The target is a DUF4142 domain-containing protein from Pseudomonas, or possibly one domain of it: MSRHFTPRGAMLWLLLFFATPLLAAPKVDPQTFVEQAVAARVADIQAAQLALRQSQSADVKTFAQQVIDHHPRENADLQAFARSRTVEVPADEDLLAQAEAELRELAGDNFDALYADWQMRRYENSLALYTDAAEQGDEELQAFARAKLPVLKHHLQMARMLTRAHPLS

The starting design is a 70-residue minibinder: SDEEEEEAARDAERAVERLRSRGLDEELERLEEKVEGADSPLAILAHVYELAFQNGFDYDEFVAKVKSPA

The predicted pose of the binder on its target:
């Protein structure tokens, strides 16, 4: 008794497989999302801590403290999401080095204006990242990102107000 | 600027009124003690918006109603 492969069955099977996979790929990868989101949150905290040390302005300090106060919950949620997806979080030393490089933009005269503009741009970028994930990610990523849009919008609106109070020019 | 400070003060007053109408009188009293003597309308507004956020208000909807009569 020998095994026989019928060419007709193989041909139909191949056509069904070829027609399906091309259109199903999600556009936002969970690993890339987590890497970017964690790096952004670490930079946000480092900049906020710097603002508490350097600013003399009550509005800048209030904003920075609120960023710091939100961080433990937002970090815990992001870490839990990474674990549930079996996604690796970047090493702390890499995250801190990246944050340090990004914080170099805050070196200069008029710290308050630099910080307000810097933080506004970062929250705009984070909102775009999370909005893309909420629309283009897989089902779990969409749900996670959508749940975090309110806190990002809150921070962005506060940063925009701060930028108007402390303009770069 | 004076214009931005005046706008922030008006927004803070409207935001406080809106929170009070939703029953947050005790929370607002604690916030008033926390910011007593503050001379930054924007810092006060940031505290009021944070209180709204912590109490589950939809931020976009809340801010829109503060800035626009309806």
């Amino acid at each position: 008794m020998s095994r026989h492969f019928t060419p007709r069955g193989a041909m139909l099977w191949l056509l069904l497989f070829f027609a399906t996979p091309l259109l199903a790929a999600p556009k936002v990868d969970p690993q890339t999302f987590v890497e970017q989101a964690v790096a952004a949150r670490v930079a946000d905290i480092q900049a906020a801590q710097l603002a508490l040390r350097q600013s003399q302005s009550a509005d800048v300090k209030t904003f920075a403290q609120q960023v710091i106060d939100h961080h433990p919950r937002e970090n815990a949620d992001l870490q839990a999401f990474a674990r549930s997806r079996t996604v690796e979080v970047p090493a702390d030393e890499d995250l801190l080095a990246q944050a340090e490089a990004e914080l170099r933009e805050l070196a200069g005269d008029n710290f308050d204006a630099l910080y307000a503009d810097w933080q506004m741009r970062r929250y705009e970028n984070s909102l775009a990242l999370y909005t893309d994930a909420a629309e283009q990610g897989d089902e779990e990523l969409q749900a996670f990102a959508r749940a975090k849009l309110p806190v990002l919008k809150h921070h962005l609106q506060m940063a925009r107000m701060l930028t108007r109070a402390h303009p770069l020019s | 600027s004076d214009e931005e400070e005046e706008e922030a003060a008006r927004d803070a007053e409207r935001a406080v009124e809106r929170l009070r109408s939703r029953g947050l009188d005790e929370e607002l009293e604690r916030l008033e003690e926390k910011v007593e003597g503050a001379d930054s309308p924007l810092a006060i507004l940031a505290h009021v918006y944070e209180l709204a956020f912590q109490n589950g208000f939809d931020y976009d909807e809340f801010v829109a109603k503060v800035k626009s009569p309806a």

The site is helical, with the target's A58, D59, T62, Q66 and H70 along one side and a stretch from P150 to A165 along the other. The binder lays its third helix across it, from L42 to F53, while Y59 on its fourth helix rests against the target's K153, H154 and Q157. Every structure and binding outcome here is a prediction from modeled complexes, and none is measured. Each step makes one substitution in the binder and is compared with the working design, the best found up to that point.

Under L42F, predicted affinity for the target drops sharply. The leucine sits against the target's D59, M161 and L162, whereas the phenylalanine lies on R164 and the whole binder shifts. The binder's E4 gains a salt bridge to R164, but its A43 leaves A58 and its A46 loses a backbone hydrogen bond to Q66. The ring seems too bulky for the original seat.

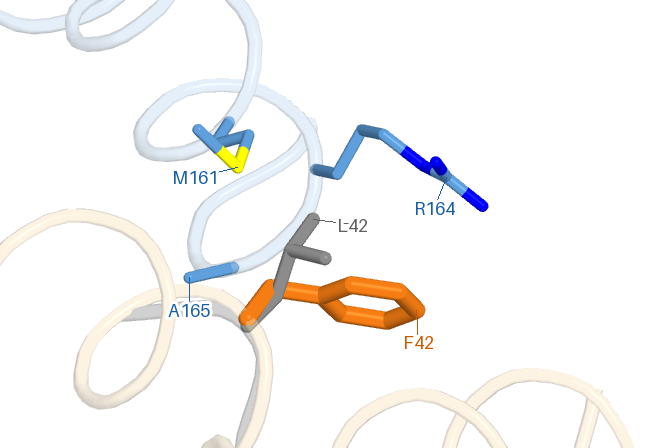
L42F near the target's M161, R164 and A165, with the old binder laid onto the new pose, the old side chain in gray, the new one in orange and target residues in blue. Throughout, dashed lines are the polar contacts of just the one model drawn; the text follows the consensus of the predictions, so the two can differ.

After A46G, the computed affinity is much lower. The alanine lies midway along the third helix, its backbone hydrogen-bonded to the target's Q66, and with glycine the model cannot place the binder reliably. Glycine has the same backbone groups, so the likelier costs are the missing methyl and a less stable helix.

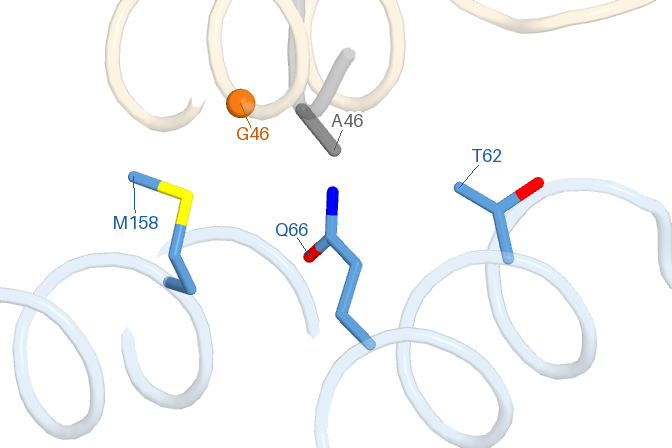
A46G with the target's T62, Q66 and M158.

For L45M, the predicted call is worse. Both side chains rest on the target's M161, while the binder's L42 trades L162 for A165. Methionine's flexibility may cost something without reaching any new partner. The starting sequence remains the working design.

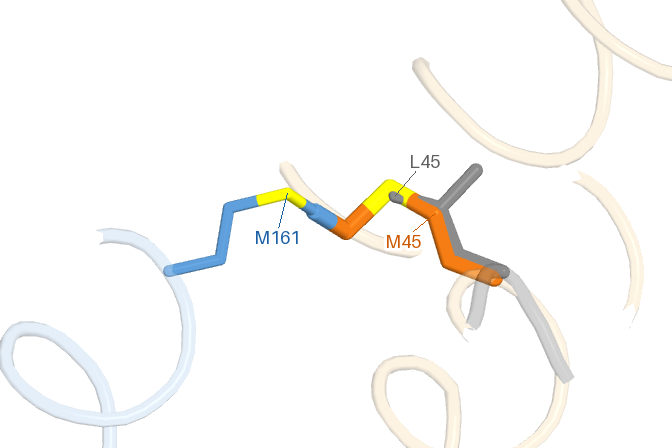
L45M beside the target's M161.

With Q54D, the modeled interaction is badly undermined. The glutamine, late in the third helix, has no lasting contact with the target, yet the aspartate variant finds no dependable binding mode. Contacts do not explain this, though aspartate's low helix propensity or its charge might.

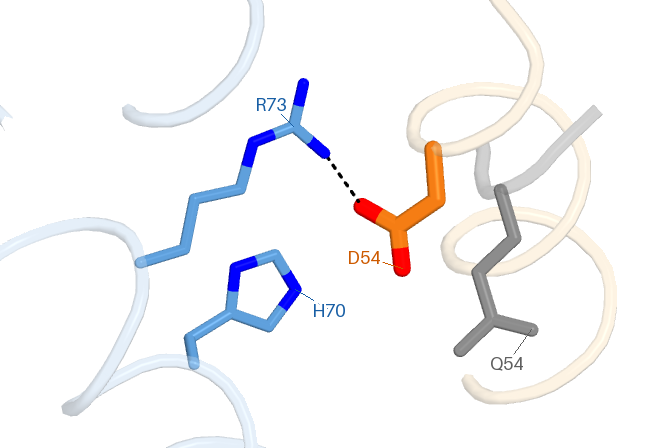
Q54D with the target's H70 and R73.

L42I gives a binder predicted to be on par with the working design. Isoleucine keeps the contact with the target's D59 but gives up M161 and L162. An aliphatic side chain of this size apparently suffices even without those two partners. With nothing gained, the leucine stays.

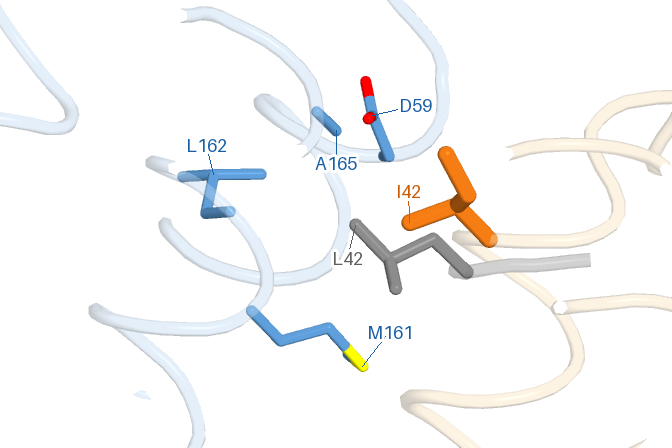
L42I among the target's D59, M161, L162 and A165.

According to the structural model, L42K greatly decreases binding. Lysine might look like a partner for the target's D59, but no convincing complex emerges. The leucine also lies against M161 and L162, and a charge is probably poorly accommodated beside those nonpolar side chains.

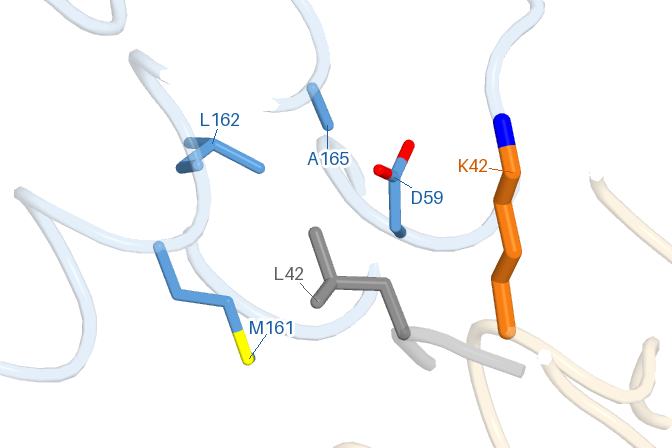
L42K with the target's D59, M161, L162 and A165.

Under A43Y, the expected affinity falls steeply. The alanine fits against the target's A58 and D59, and with tyrosine the binder's placement becomes uncertain. The helices presumably approach too closely here to admit a ring.

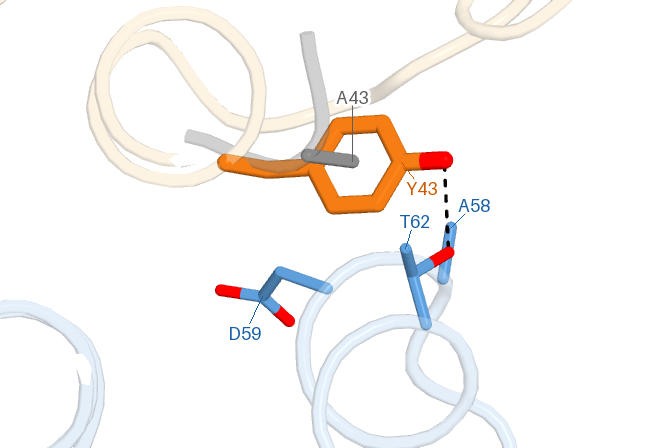
A43Y facing the target's A58, D59 and T62.

After L45F, the predicted affinity is higher. Leucine touches only the target's M161, while phenylalanine spans M158 and M161, and methionines make good partners for an aromatic ring. Nearby, the binder's A46 picks up M158, its Y49 exchanges M161 for H154, and its Y59 comes off H154. The broader nonpolar contact plausibly accounts for the gain in this setting, and L45F enters the working design.

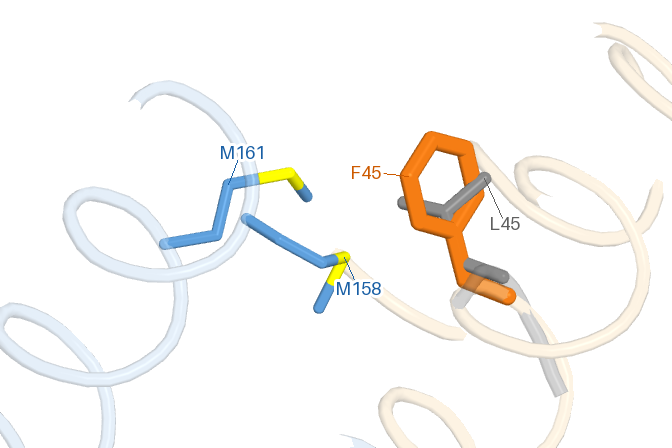
L45F against the target's M158 and M161.

For S40N, the computed verdict is far worse. The serine, in the loop just before the third helix, only grazes the target's A58 and D59, and the asparagine variant cannot be docked with any certainty. So little contact explains little; the serine may instead cap the helix with a geometry that asparagine does not reproduce.

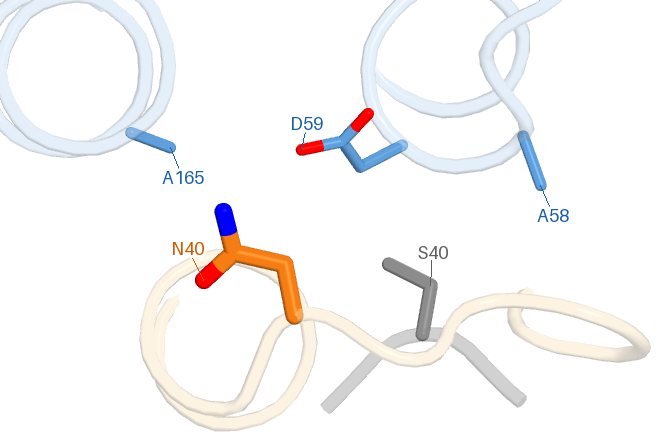
S40N near the target's A58, D59 and A165.

With Y59T, the modeled interaction is reinforced. In the working design the tyrosine leans on the target's Q157, whereas threonine settles against H154. A compact polar side chain may let the fourth helix sit more comfortably on this polar edge of the site. The working design now carries L45F/Y59T.

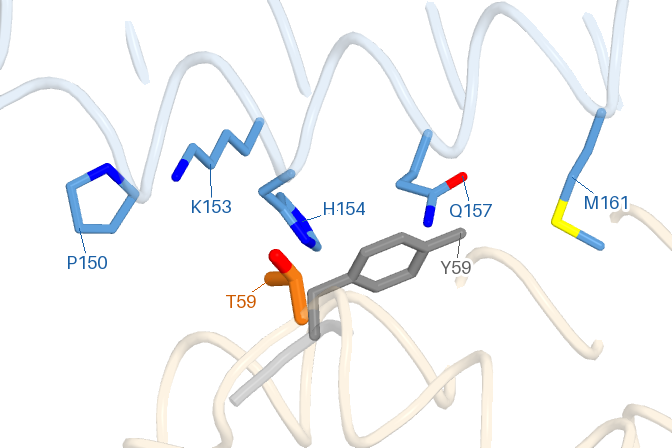
Y59T with the target's P150, K153, H154, Q157 and M161.

E50A is predicted to make a much poorer binder than the working design. The glutamate lies against the target's Q66 and H70 and hydrogen-bonds to both H70 and H154, tying the two sides of the site together. Alanine can make neither bond, which is probably why the model settles on no trustworthy arrangement.

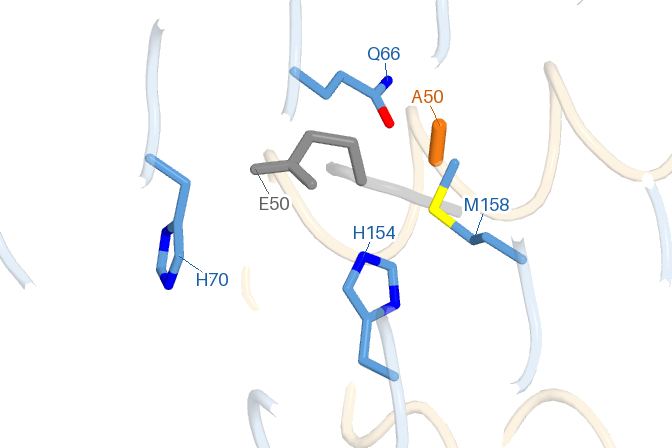
E50A with the target's Q66, H70, H154 and M158.

In the model, E50D leaves binding essentially unaffected. Aspartate is one methylene shorter but retains the packing on the target's Q66 and H70 and the hydrogen bonds to both histidines. Taken with the alanine result, this suggests that the carboxylate matters more than the exact length. The working design keeps its glutamate.

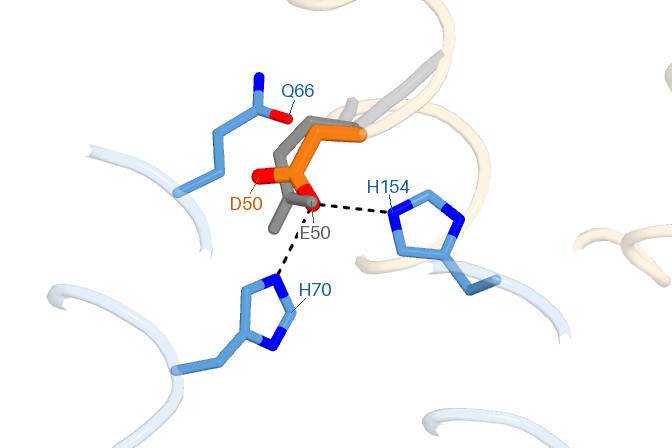
E50D between the target's Q66, H70 and H154.

Under F53P, predicted affinity goes down a long way. The phenylalanine nestles among the target's H70, P150, V151 and H154, and the proline variant has no well-defined bound position. Proline removes the ring and tends to break a helix, and either could be responsible.

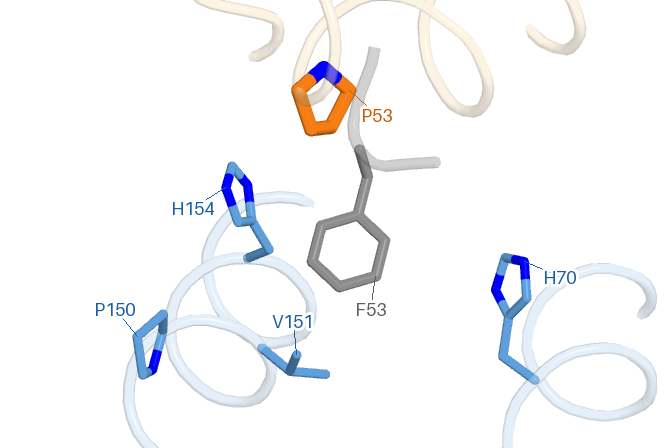
F53P with the target's H70, P150, V151 and H154.

After F53Y, the modeled affinity is much lower. The ring still meets the target's H70, V151 and H154 but no longer P150. Two other contacts of the working design also go: the binder's L42 against M158, and a hydrogen bond from its Y49 to the backbone of H154. The pocket seems to lack room, or a polar partner, for the added hydroxyl.

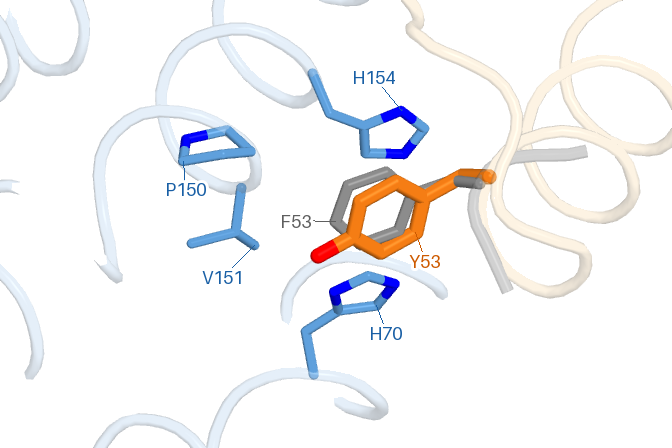
F53Y among the target's H70, P150, V151 and H154.

For S40A, the prediction is far worse. Alanine brushes the target's A58 and D59 just as serine does, and the only contact lost is the distant hydrogen bond from the binder's Y49 to the H154 backbone. Local packing does not account for the penalty. Since both larger and smaller replacements fare badly, the serine hydroxyl may be organizing the start of the helix.

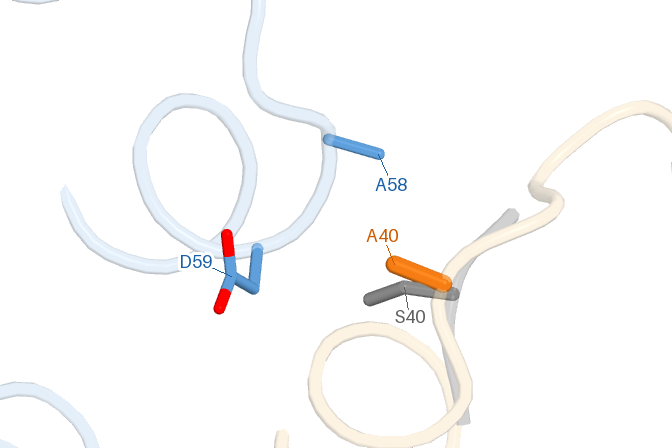
S40A beside the target's A58 and D59.

With D60Y, the computed interaction is about as strong as before. The aspartate, on the fourth helix, hydrogen-bonds to the target's Q157. Tyrosine instead lies on K153 and Q157 and hydrogen-bonds to R160, while the binder's T59 gains a hydrogen bond to H154. The new contacts may merely offset the one surrendered, and the substitution is not kept.

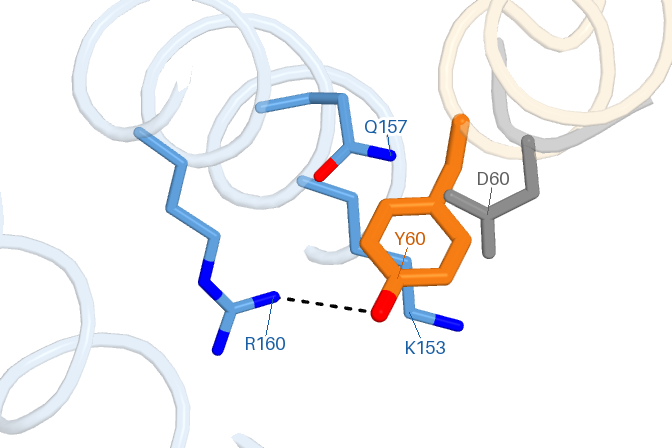
D60Y with the target's K153, Q157 and R160.

H47A yields a binder expected to be far poorer than the working design. The histidine rests on the target's T62, and without it the model loses confidence in where the binder sits. Alanine should suit the helix well, so the missing side-chain packing is the more plausible cause.

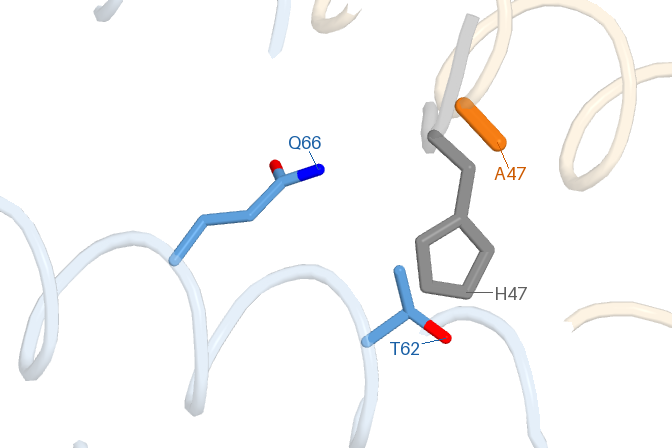
H47A near the target's T62 and Q66.

According to the structural model, F53V strongly decreases binding, and no reliable complex forms. Valine is nonpolar, but probably too short to fill the space among the target's H70, P150, V151 and H154. Together with proline and tyrosine, it points to a pocket that selects for size and shape as well as hydrophobicity.

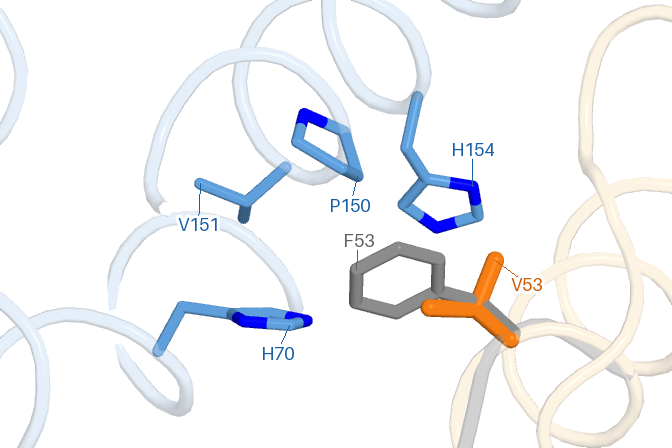
F53V laid onto the earlier design's pose, with the target's H70, P150, V151 and H154.

Under F45L, predicted affinity goes up. The restored leucine touches the target's M161 but not M158. The binder's Y49 regains M161, its T59 hydrogen-bonds to H154, and its L42 moves from M158, M161 and L162 to A165. Phenylalanine is favored when the binder has Y59 and leucine when it has T59, so the two positions appear coupled, perhaps through how the binder settles around H154. The leucine is kept.

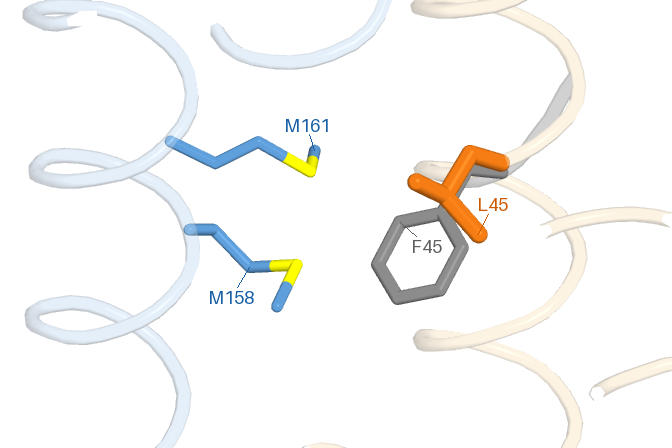
F45L with the target's M158 and M161.

The best design overall therefore differs from the start by Y59T alone. It is predicted to bind far better than the starting design, with a confidently modeled interface.

Its sequence is: SDEEEEEAARDAERAVERLRSRGLDEELERLEEKVEGADSPLAILAHVYELAFQNGFDTDEFVAKVKSPA

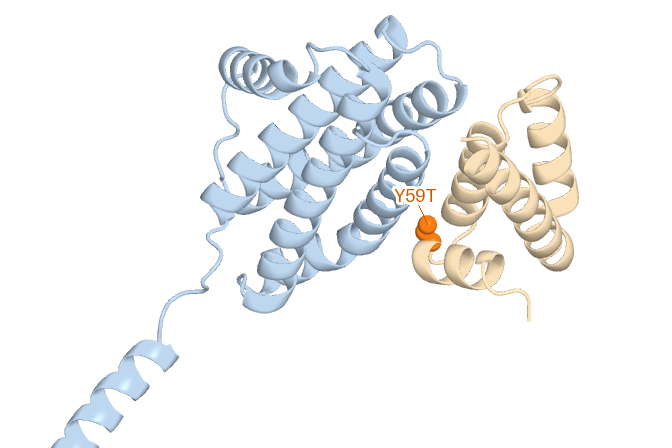
The final complex, with the target in pale blue, the binder in pale orange and the side chain that differs from the start, T59, as orange spheres.

For this target, the predictions favor a well-formed helix laid across the site, with two anchors near its C-terminal end. One is a carboxylate at binder position 50, glutamate or aspartate, bridging the target's H70 and H154. The other is phenylalanine at 53, in the pocket formed by those histidines with P150 and V151. Earlier in the helix, they favor leucine or isoleucine at 42, alanine at 43 and 46, and histidine at 47 against the target's T62. The target's M158 and M161 take nonpolar packing from the binder's Y49 and position 45. On the fourth helix, a compact threonine at 59 hydrogen-bonds to the target's H154 and packs on Q157, and it pairs best with leucine at 45. Position 60 accepts either aspartate or tyrosine.

The predictions argue against a ring at binder positions 42 or 43, lysine at 42, methionine at 45, glycine at 46, and trimming 47 or 50 to alanine. At 53, proline, valine and even tyrosine are heavily penalized. They also favor keeping the binder's S40 and Q54, which hardly meet the target but may support the helix that does.